# Substitutions in a minibinder against a Cloacimonadota HEAT repeat protein

The target was a HEAT repeat domain-containing protein from a Cloacimonadota bacterium, or possibly one domain of it.

Target sequence: MKKDIKEEFIHLSLRYIDGIKNGPLSRSNAACKKLRQICKVKCESDDKGHKFFSELIAHDEPAVRLWAATFLYLSDPIAATAEFQALEKLRVSHVSAFAFGSLLDIKNGNYKIIFD

Starting minibinder, the first reference: SLEVLTELIKFAATMALEKKIGDEDEIERIVEGVLKEFRKEAKENGATTKFALAFLERKLDELGISEEAQKAAREATKAFVIWYPRNHGNLDNN

Modelled complex:
Amino acid sequence: MKKDIKEEFIHLSLRYIDGIKNGPLSRSNAACKKLRQICKVKCESDDKGHKFFSELIAHDEPAVRLWAATFLYLSDPIAATAEFQALEKLRVSHVSAFAFGSLLDIKNGNYKIIFD
Amino acid sequence: SLEVLTELIKFAATMALEKKIGDEDEIERIVEGVLKEFRKEAKENGATTKFALAFLERKLDELGISEEAQKAAREATKAFVIWYPRNHGNLDNN
Repeated sequence: MKKDIKEEFIHLSLRYIDGIKNGPLSRSNAACKKLRQICKVKCESDDKGHKFFSELIAHDEPAVRLWAATFLYLSDPIAATAEFQALEKLRVSHVSAFAFGSLLDIKNGNYKIIFD
Repeated sequence: SLEVLTELIKFAATMALEKKIGDEDEIERIVEGVLKEFRKEAKENGATTKFALAFLERKLDELGISEEAQKAAREATKAFVIWYPRNHGNLDNN
């Protein structure tokens, strides 16, 4: 049960970045919506998704780590920020730009997790 | 937004220059000059994503940045432009 949700998160994260890189953008939009739906449930749990997202920020794929850090911020903003910093320094055009954007929001006090 | 676009130019130019220059202090000085020019030209042309992309392309070419590094910086900039509206609203406003 939990493994199915974790595998779906991983699949959607990769589908998201594929839509950004190779098109169509509608693929990334659909993946984003589903990711937010899954992550809302996890963020509403007793630990605010801490265990779920902490395991996922160790994943080999940068796109998976990006999405995990995005929602880990609720329960562990220090760990999430550190991962965004690592992702920015990878200099991978797409993921690093998104990590840069999240870090900019954190710096400006504007970071907000979006579930819809 | 001039502020957000300025930070984006800073990120993208830094990313591109790191492919050519190892000295972080030298990169910072060059980027500082680029940002001063960006702010001036954005005042004259409008702080839009279209202008920011054109400006970045021209400046990286002037700085002798390889085509590969220029492509990486442009892709990062375009990805950010896709990302920003999902979280904030139009990048060209404010």

Binding was judged from predicted structures, so all structures and outcomes here were computed, not measured.

1. The binder was modified by E18L, and its predicted affinity fell sharply. E18, in binder helix 1, had formed a salt bridge with target loop residue R91. The leucine lay against target R91, S96 and A97 and made a backbone hydrogen bond to R91, but the binder sat in a different pose. The new contacts apparently could not replace the charge pairing, and the starting design remained the reference.

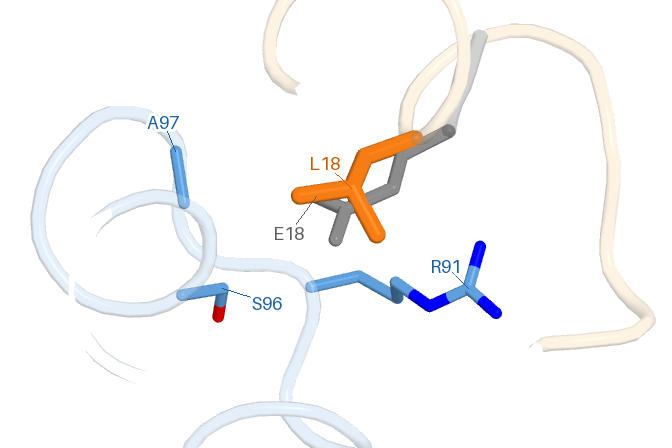
E18L near target R91, S96 and A97, with the old binder laid onto the new pose (old side chain gray, new one orange, target residues blue). Only one of the repeated predictions is pictured each time, with dashes for its possible hydrogen bonds; only those that persist from model to model count as bonds in the text.

2. Put simply, F11W with R86F weakened predicted binding. In helix 1, W11 kept the contacts of F11 with target E88, S96, A97 and F100 and added a hydrogen bond to E88. In helix 4, F86 traded the arginine's hydrogen bonds to target Y16, S28 and N29 for packing against target C32, R36, W67, T70, F71 and F98. Nearby, binder A76, A79 and F80 each lost a contact, although F80 gained target A97. Losing the hydrogen bonds may have outweighed the added packing, but the substitutions were not separated, and neither was kept.

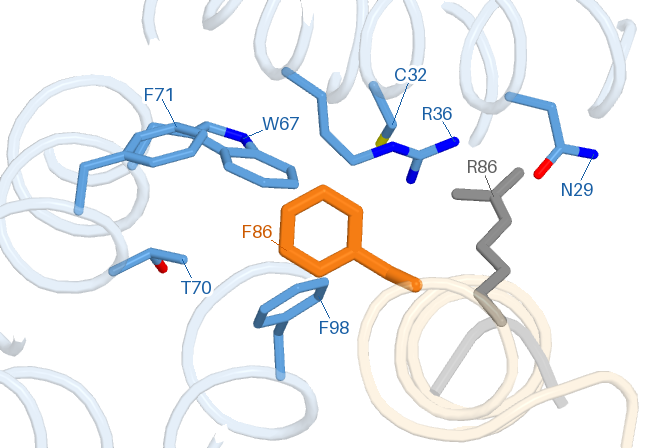
R86F with target N29, C32, R36, W67, T70, F71 and F98.

3. The takeaway for A79K with N87F was that predicted binding deteriorated greatly. In the reference, these helix 4 positions rested against target H94 and F98 (A79) and I114 (N87). The mutant could not be placed reliably on the target. A long, charged lysine may fit poorly where a methyl group met two rings, though the bulkier residue at 87 could equally have been responsible. The pair was dropped.

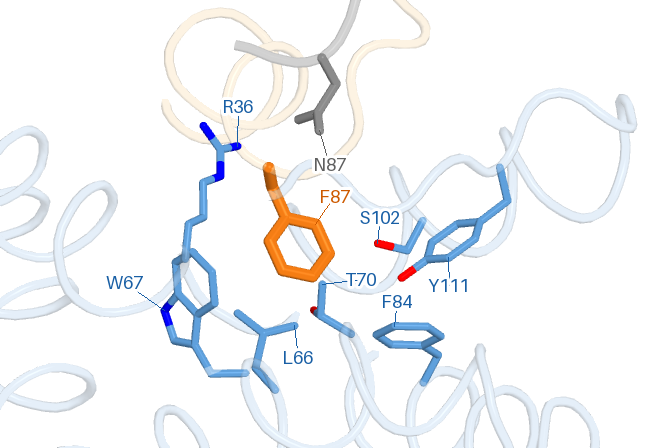
N87F laid onto the reference pose, with target R36, L66, W67, T70, F84, S102 and Y111.

4. Next came R74E with E75D, and predicted affinity improved. Both lay in helix 4, where position 74 had no consistent target contact and position 75 only grazed target S93 and H94, before and after. Elsewhere, binder E7 and L8 gained packing against target F100, while binder R86 lost its hydrogen bond to target S28. Helix 1 may have seated better, but the local contacts did not explain why or show which substitution mattered. This mutant became the reference.

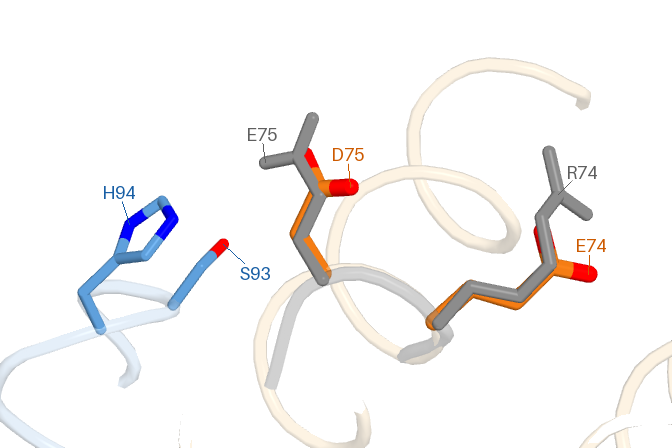
R74E and E75D with target S93 and H94.

5. For this binder, W83Y hindered predicted binding. W83, in helix 4, had lain against target F98 and G101. The tyrosine kept F98 but met target I20 and L25 in a shifted pose, and binder Y84 picked up target G101 and D105. Binder H88 lost both its hydrogen bond and its packing with D105, and binder R86 lost its bond to target N29. In this background the smaller ring seemed to let the helix slip from its polar anchors. The reference was unchanged.

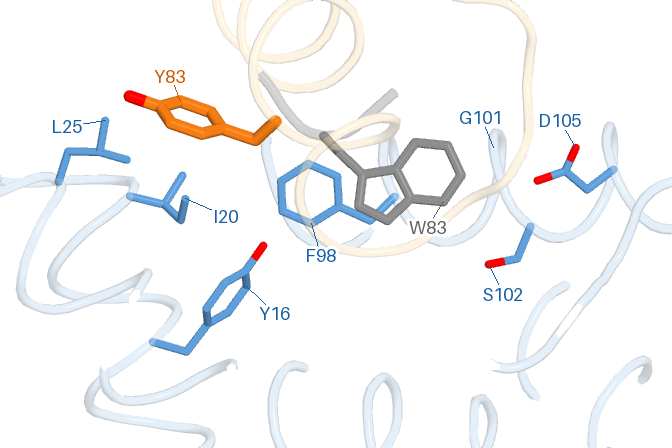
W83Y with target Y16, I20, L25, F98, G101, S102 and D105.

6. When A72D and R86E were introduced into the reference, predicted binding declined steeply. A72, in helix 4, had made a backbone hydrogen bond to target S93, which the aspartate only brushed. E86 lost the arginine's bonds to target Y16 and N29 and made marginal contact with target R36 and I114. Binder Y84 gained a hydrogen bond and packing with target D105, but this apparently did not offset losses at two separate points along the helix. Neither substitution was retained.

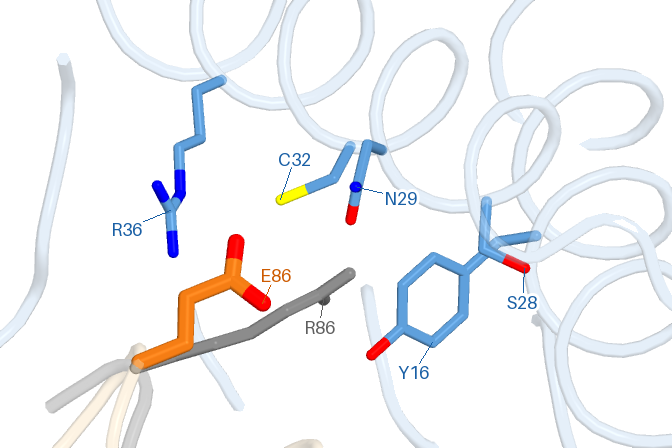
R86E with target Y16, S28, N29, C32 and R36.

7. With R86E as the only modification, predicted affinity fell. The bonds to target Y16 and N29 again disappeared, leaving glancing contact with target N29 and I114. Glutamate is shorter than arginine and, like the phenylalanine in mutant 2, cannot donate side-chain hydrogen bonds, which suggested that this polar site wanted a long donor. The loss was smaller than in mutant 6, implying that A72D had carried its own cost there. R86 stayed.

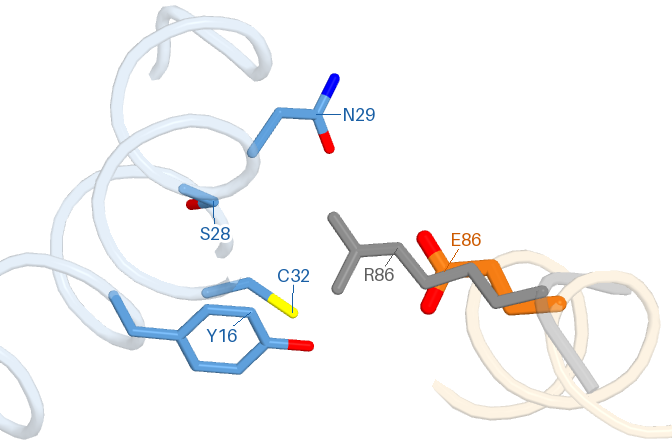
R86E with target Y16, S28, N29 and C32.

8. In short, Q70K with W83Y was predicted to make the binder hold the target far less tightly. Position 70, in helix 4, had no regular target contact as either residue. As in mutant 5, the pose shifted, Y83 met target I20, L25 and F98, and binder Y84 replaced binder H88 at target D105. The larger loss pointed to an added penalty from Q70K, which the contacts did not explain. The pair was set aside.

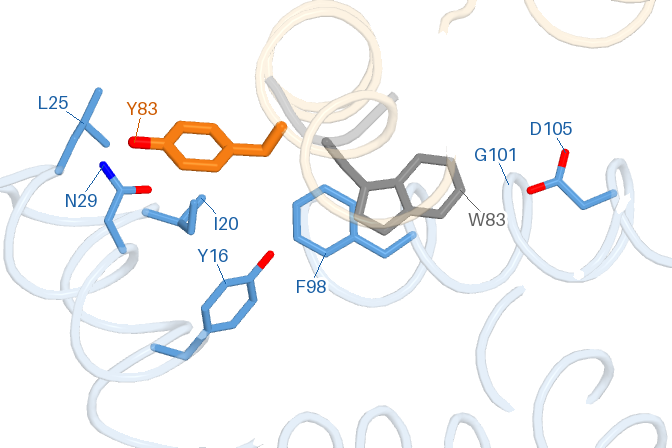
W83Y with target Y16, I20, L25, N29, F98, G101 and D105.

9. The verdict on F11G was a severe deterioration in predicted binding. F11 had covered target E88, S96, A97 and F100, and without it no dependable pose emerged. Glycine removes that entire packing surface and also tends to destabilize helices. Since tryptophan had preserved these contacts in mutant 2, a large ring appeared to suit the site. F11 was retained.

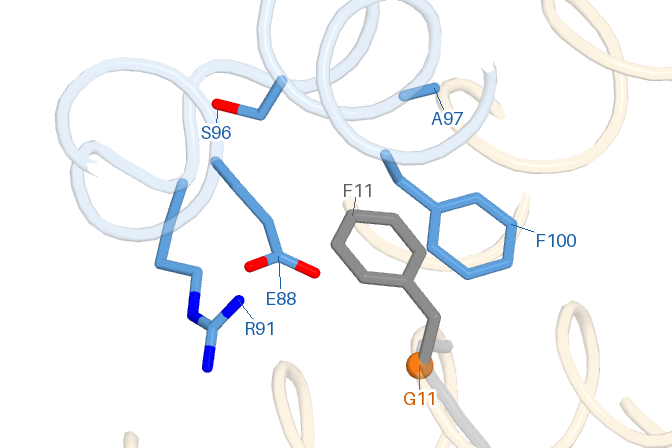
F11G laid onto the reference pose, with target E88, R91, S96, A97 and F100.

10. D75Q followed, and predicted affinity worsened greatly. D75 had lightly touched target S93 and H94, whereas the glutamine grazed only S93. Binder E7 also lost its packing on target F100, and binder H88 its packing on target D105. An acid near H94, whether the original glutamate or the aspartate, may have been favorable, but such faint contacts did not account for the size of the loss. The reference kept D75.

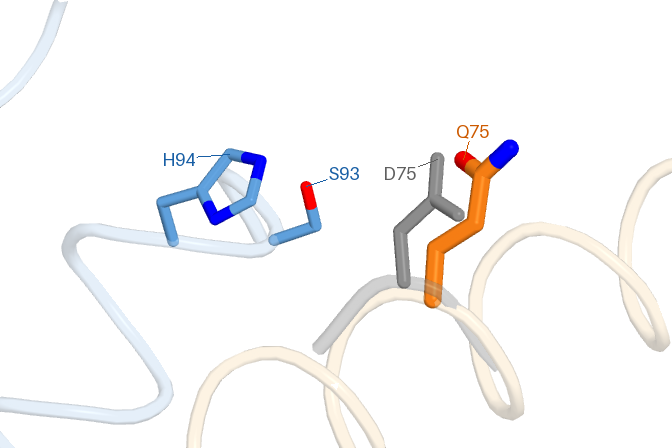
D75Q with target S93 and H94.

11. In this binder, L8E strongly hindered predicted binding. L8, in helix 1, had packed against target F100, and the mutant's position on the target was uncertain. A carboxylate is costly to remove from water and probably made a poor partner for that aromatic ring. The substitution was not carried forward.

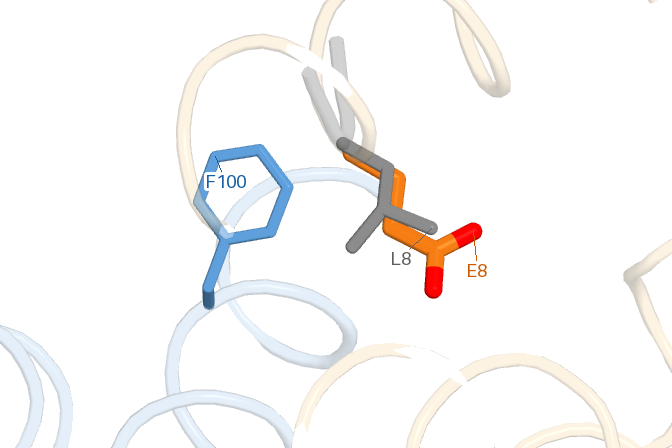
L8E with target F100.

12. When A76S and I82V entered the reference, predicted binding declined sharply. Both were in helix 4. S76 kept the alanine's contact with target S93 and added a hydrogen bond to its backbone, but binder A72 lost its own backbone bond to S93. The shorter V82 no longer reached target L25. One hydrogen bond had thus replaced another while a nonpolar contact vanished. Either change could have caused the decline, and both were discarded.

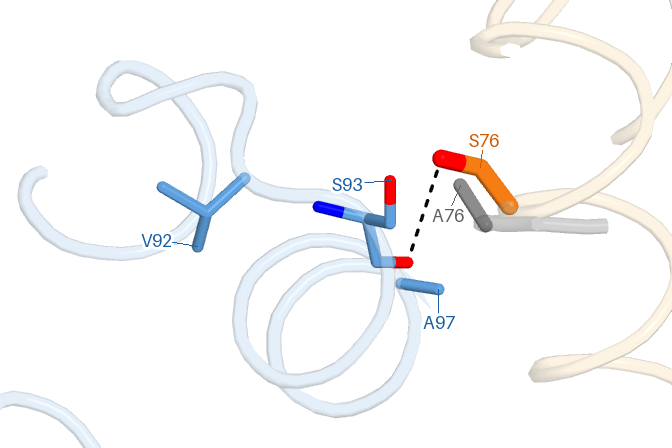
A76S with target V92, S93 and A97.

13. The binder was altered by E7F and N87D, and its predicted affinity dropped steeply. In the reference, E7 in helix 1 packed against target F100 and L104 and formed a salt bridge with target K107, while N87 touched target I114. The mutant had no reliable pose. Phenylalanine could not form that salt bridge, and aspartate would have put a charge beside a nonpolar residue, but neither explanation was tested alone. The reference stood.

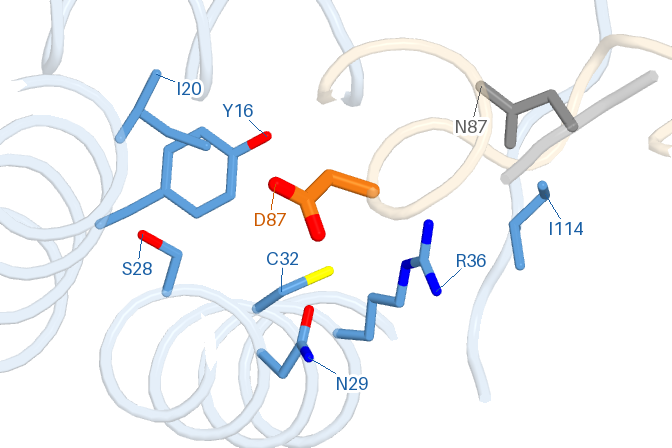
N87D laid onto the reference pose, with target Y16, I20, S28, N29, C32, R36 and I114.

14. Simply put, F11Q with A79I made predicted binding much weaker. The model found no convincing placement for the mutant. Glutamine removed the ring that had covered target E88, S96, A97 and F100, and branched isoleucine may have crowded target H94 and F98. The result was consistent with mutants 9 and 3, without establishing either substitution as the cause. Neither was kept.

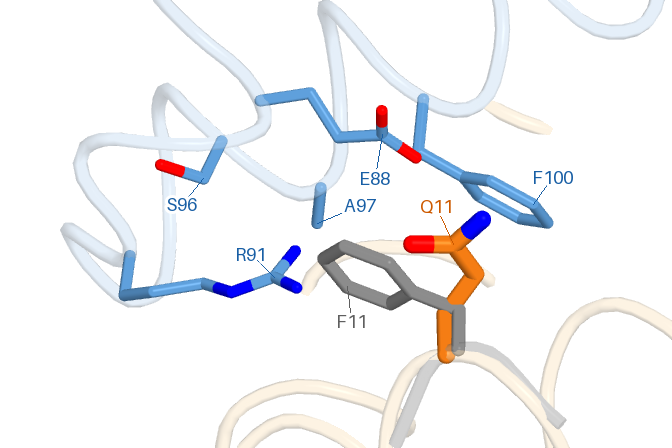
F11Q laid onto the reference pose, with target E88, R91, S96, A97 and F100.

15. The finding for T49S was that predicted binding improved. Position 49, in helix 3, made no sustained contact with the target as threonine or serine. Removing the methyl group may have subtly affected the binder's own fold, but the interface contacts offered no explanation. This mutant became the reference, carrying R74E and E75D with it.

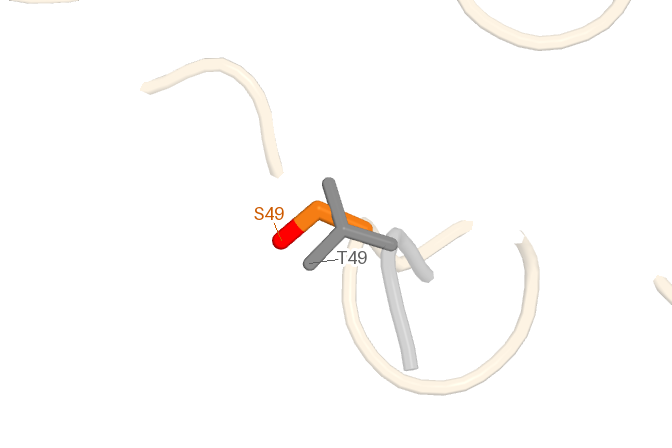
T49S, with no target residue close enough to be drawn.

16. W83Y was then paired with P85N, and predicted affinity improved. Y83 kept the tryptophan's packing against target F98 and G101, extended it to target S102 and D105, and hydrogen-bonded to D105 and the backbone of G101. Binder F80 gained target L104 and binder I82 gained target I20 and F98, while binder E7 lost target F100. Position 85 had no steady contact before or after.

Proline constrains a helix and lacks a backbone NH, so replacing it may have let the tyrosine settle differently than in mutants 5 and 8. Those mutants also lacked T49S, however, and P85N was never tested alone. Both substitutions entered the reference.

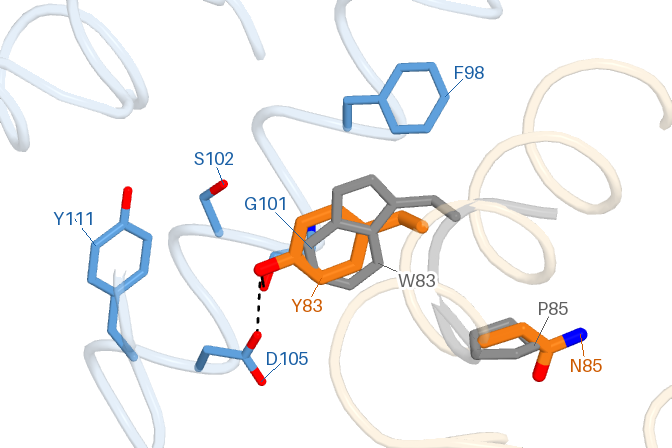
W83Y and P85N with target F98, G101, S102, D105 and Y111.

17. For this binder, A72T with F80I greatly hindered predicted binding. Like aspartate in mutant 6, threonine lost the backbone hydrogen bond from position 72 to target S93. In the same helix, F80 had spanned target F100, G101 and L104, whereas isoleucine met only A97 and F100. Binder Y83 also lost its bond to the target G101 backbone. A flat ring probably covered the surface over this glycine better than a branched chain, though the two substitutions were not separated. Both were dropped.

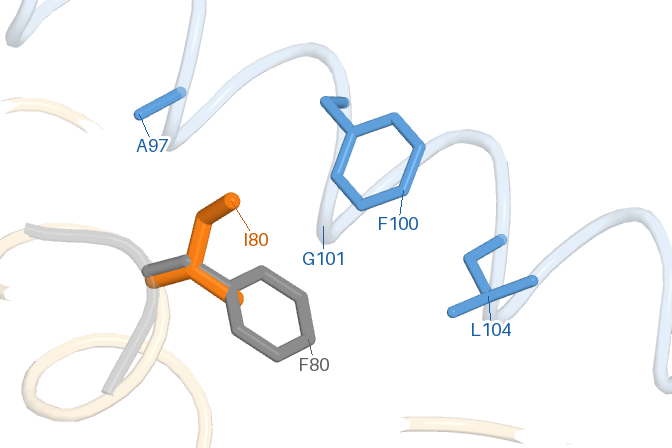
F80I with target A97, F100, G101 and L104.

The best design was mutant 16, which carried T49S, R74E, E75D, W83Y and P85N. Its interface was modelled with confidence, and its predicted binding was far better than that of the starting design.

Final sequence: SLEVLTELIKFAATMALEKKIGDEDEIERIVEGVLKEFRKEAKENGATSKFALAFLERKLDELGISEEAQKAAEDATKAFVIYYNRNHGNLDNN

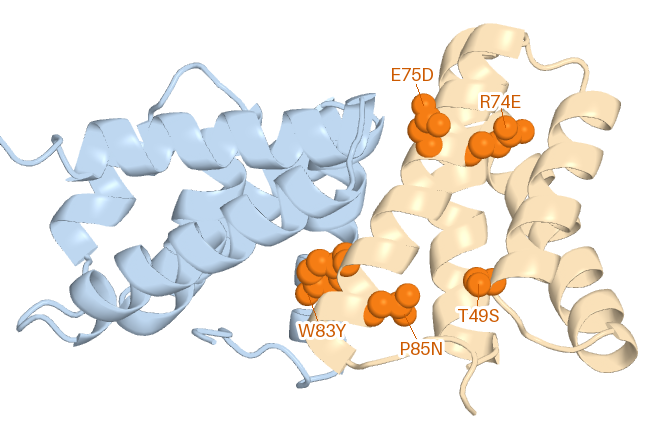
The whole final complex, with the target pale blue, the binder pale orange and side chains that differ from the start as orange spheres.

The predictions favored an interface carried by binder helices 1 and 4. In helix 1, they favored leucine at 8 against target F100, phenylalanine at 11 over target S96, A97 and F100, and glutamate at 18 paired with target R91. In helix 4, they favored an acid at 75 near target H94 and arginine at 86 for target Y16, S28 and N29. Tyrosine at 83, bonded to target G101 and D105, was preferred to tryptophan only with N85 and S49 present. Binder H88 also bonded to D105 but was never varied.

Weaker evidence, from paired substitutions, favored keeping E7 by target L104, alanines at 72, 76 and 79 along target S93, H94 and F98, F80 over target G101, I82 by target I20 and F98, and N87 by target I114. The predictions argued against placing a charge at 8, removing the ring at 11, neutralizing 18 or 75, and giving up the hydrogen-bond donor at 86. Added contacts were no guarantee of better predicted binding when they came at the expense of existing polar interactions.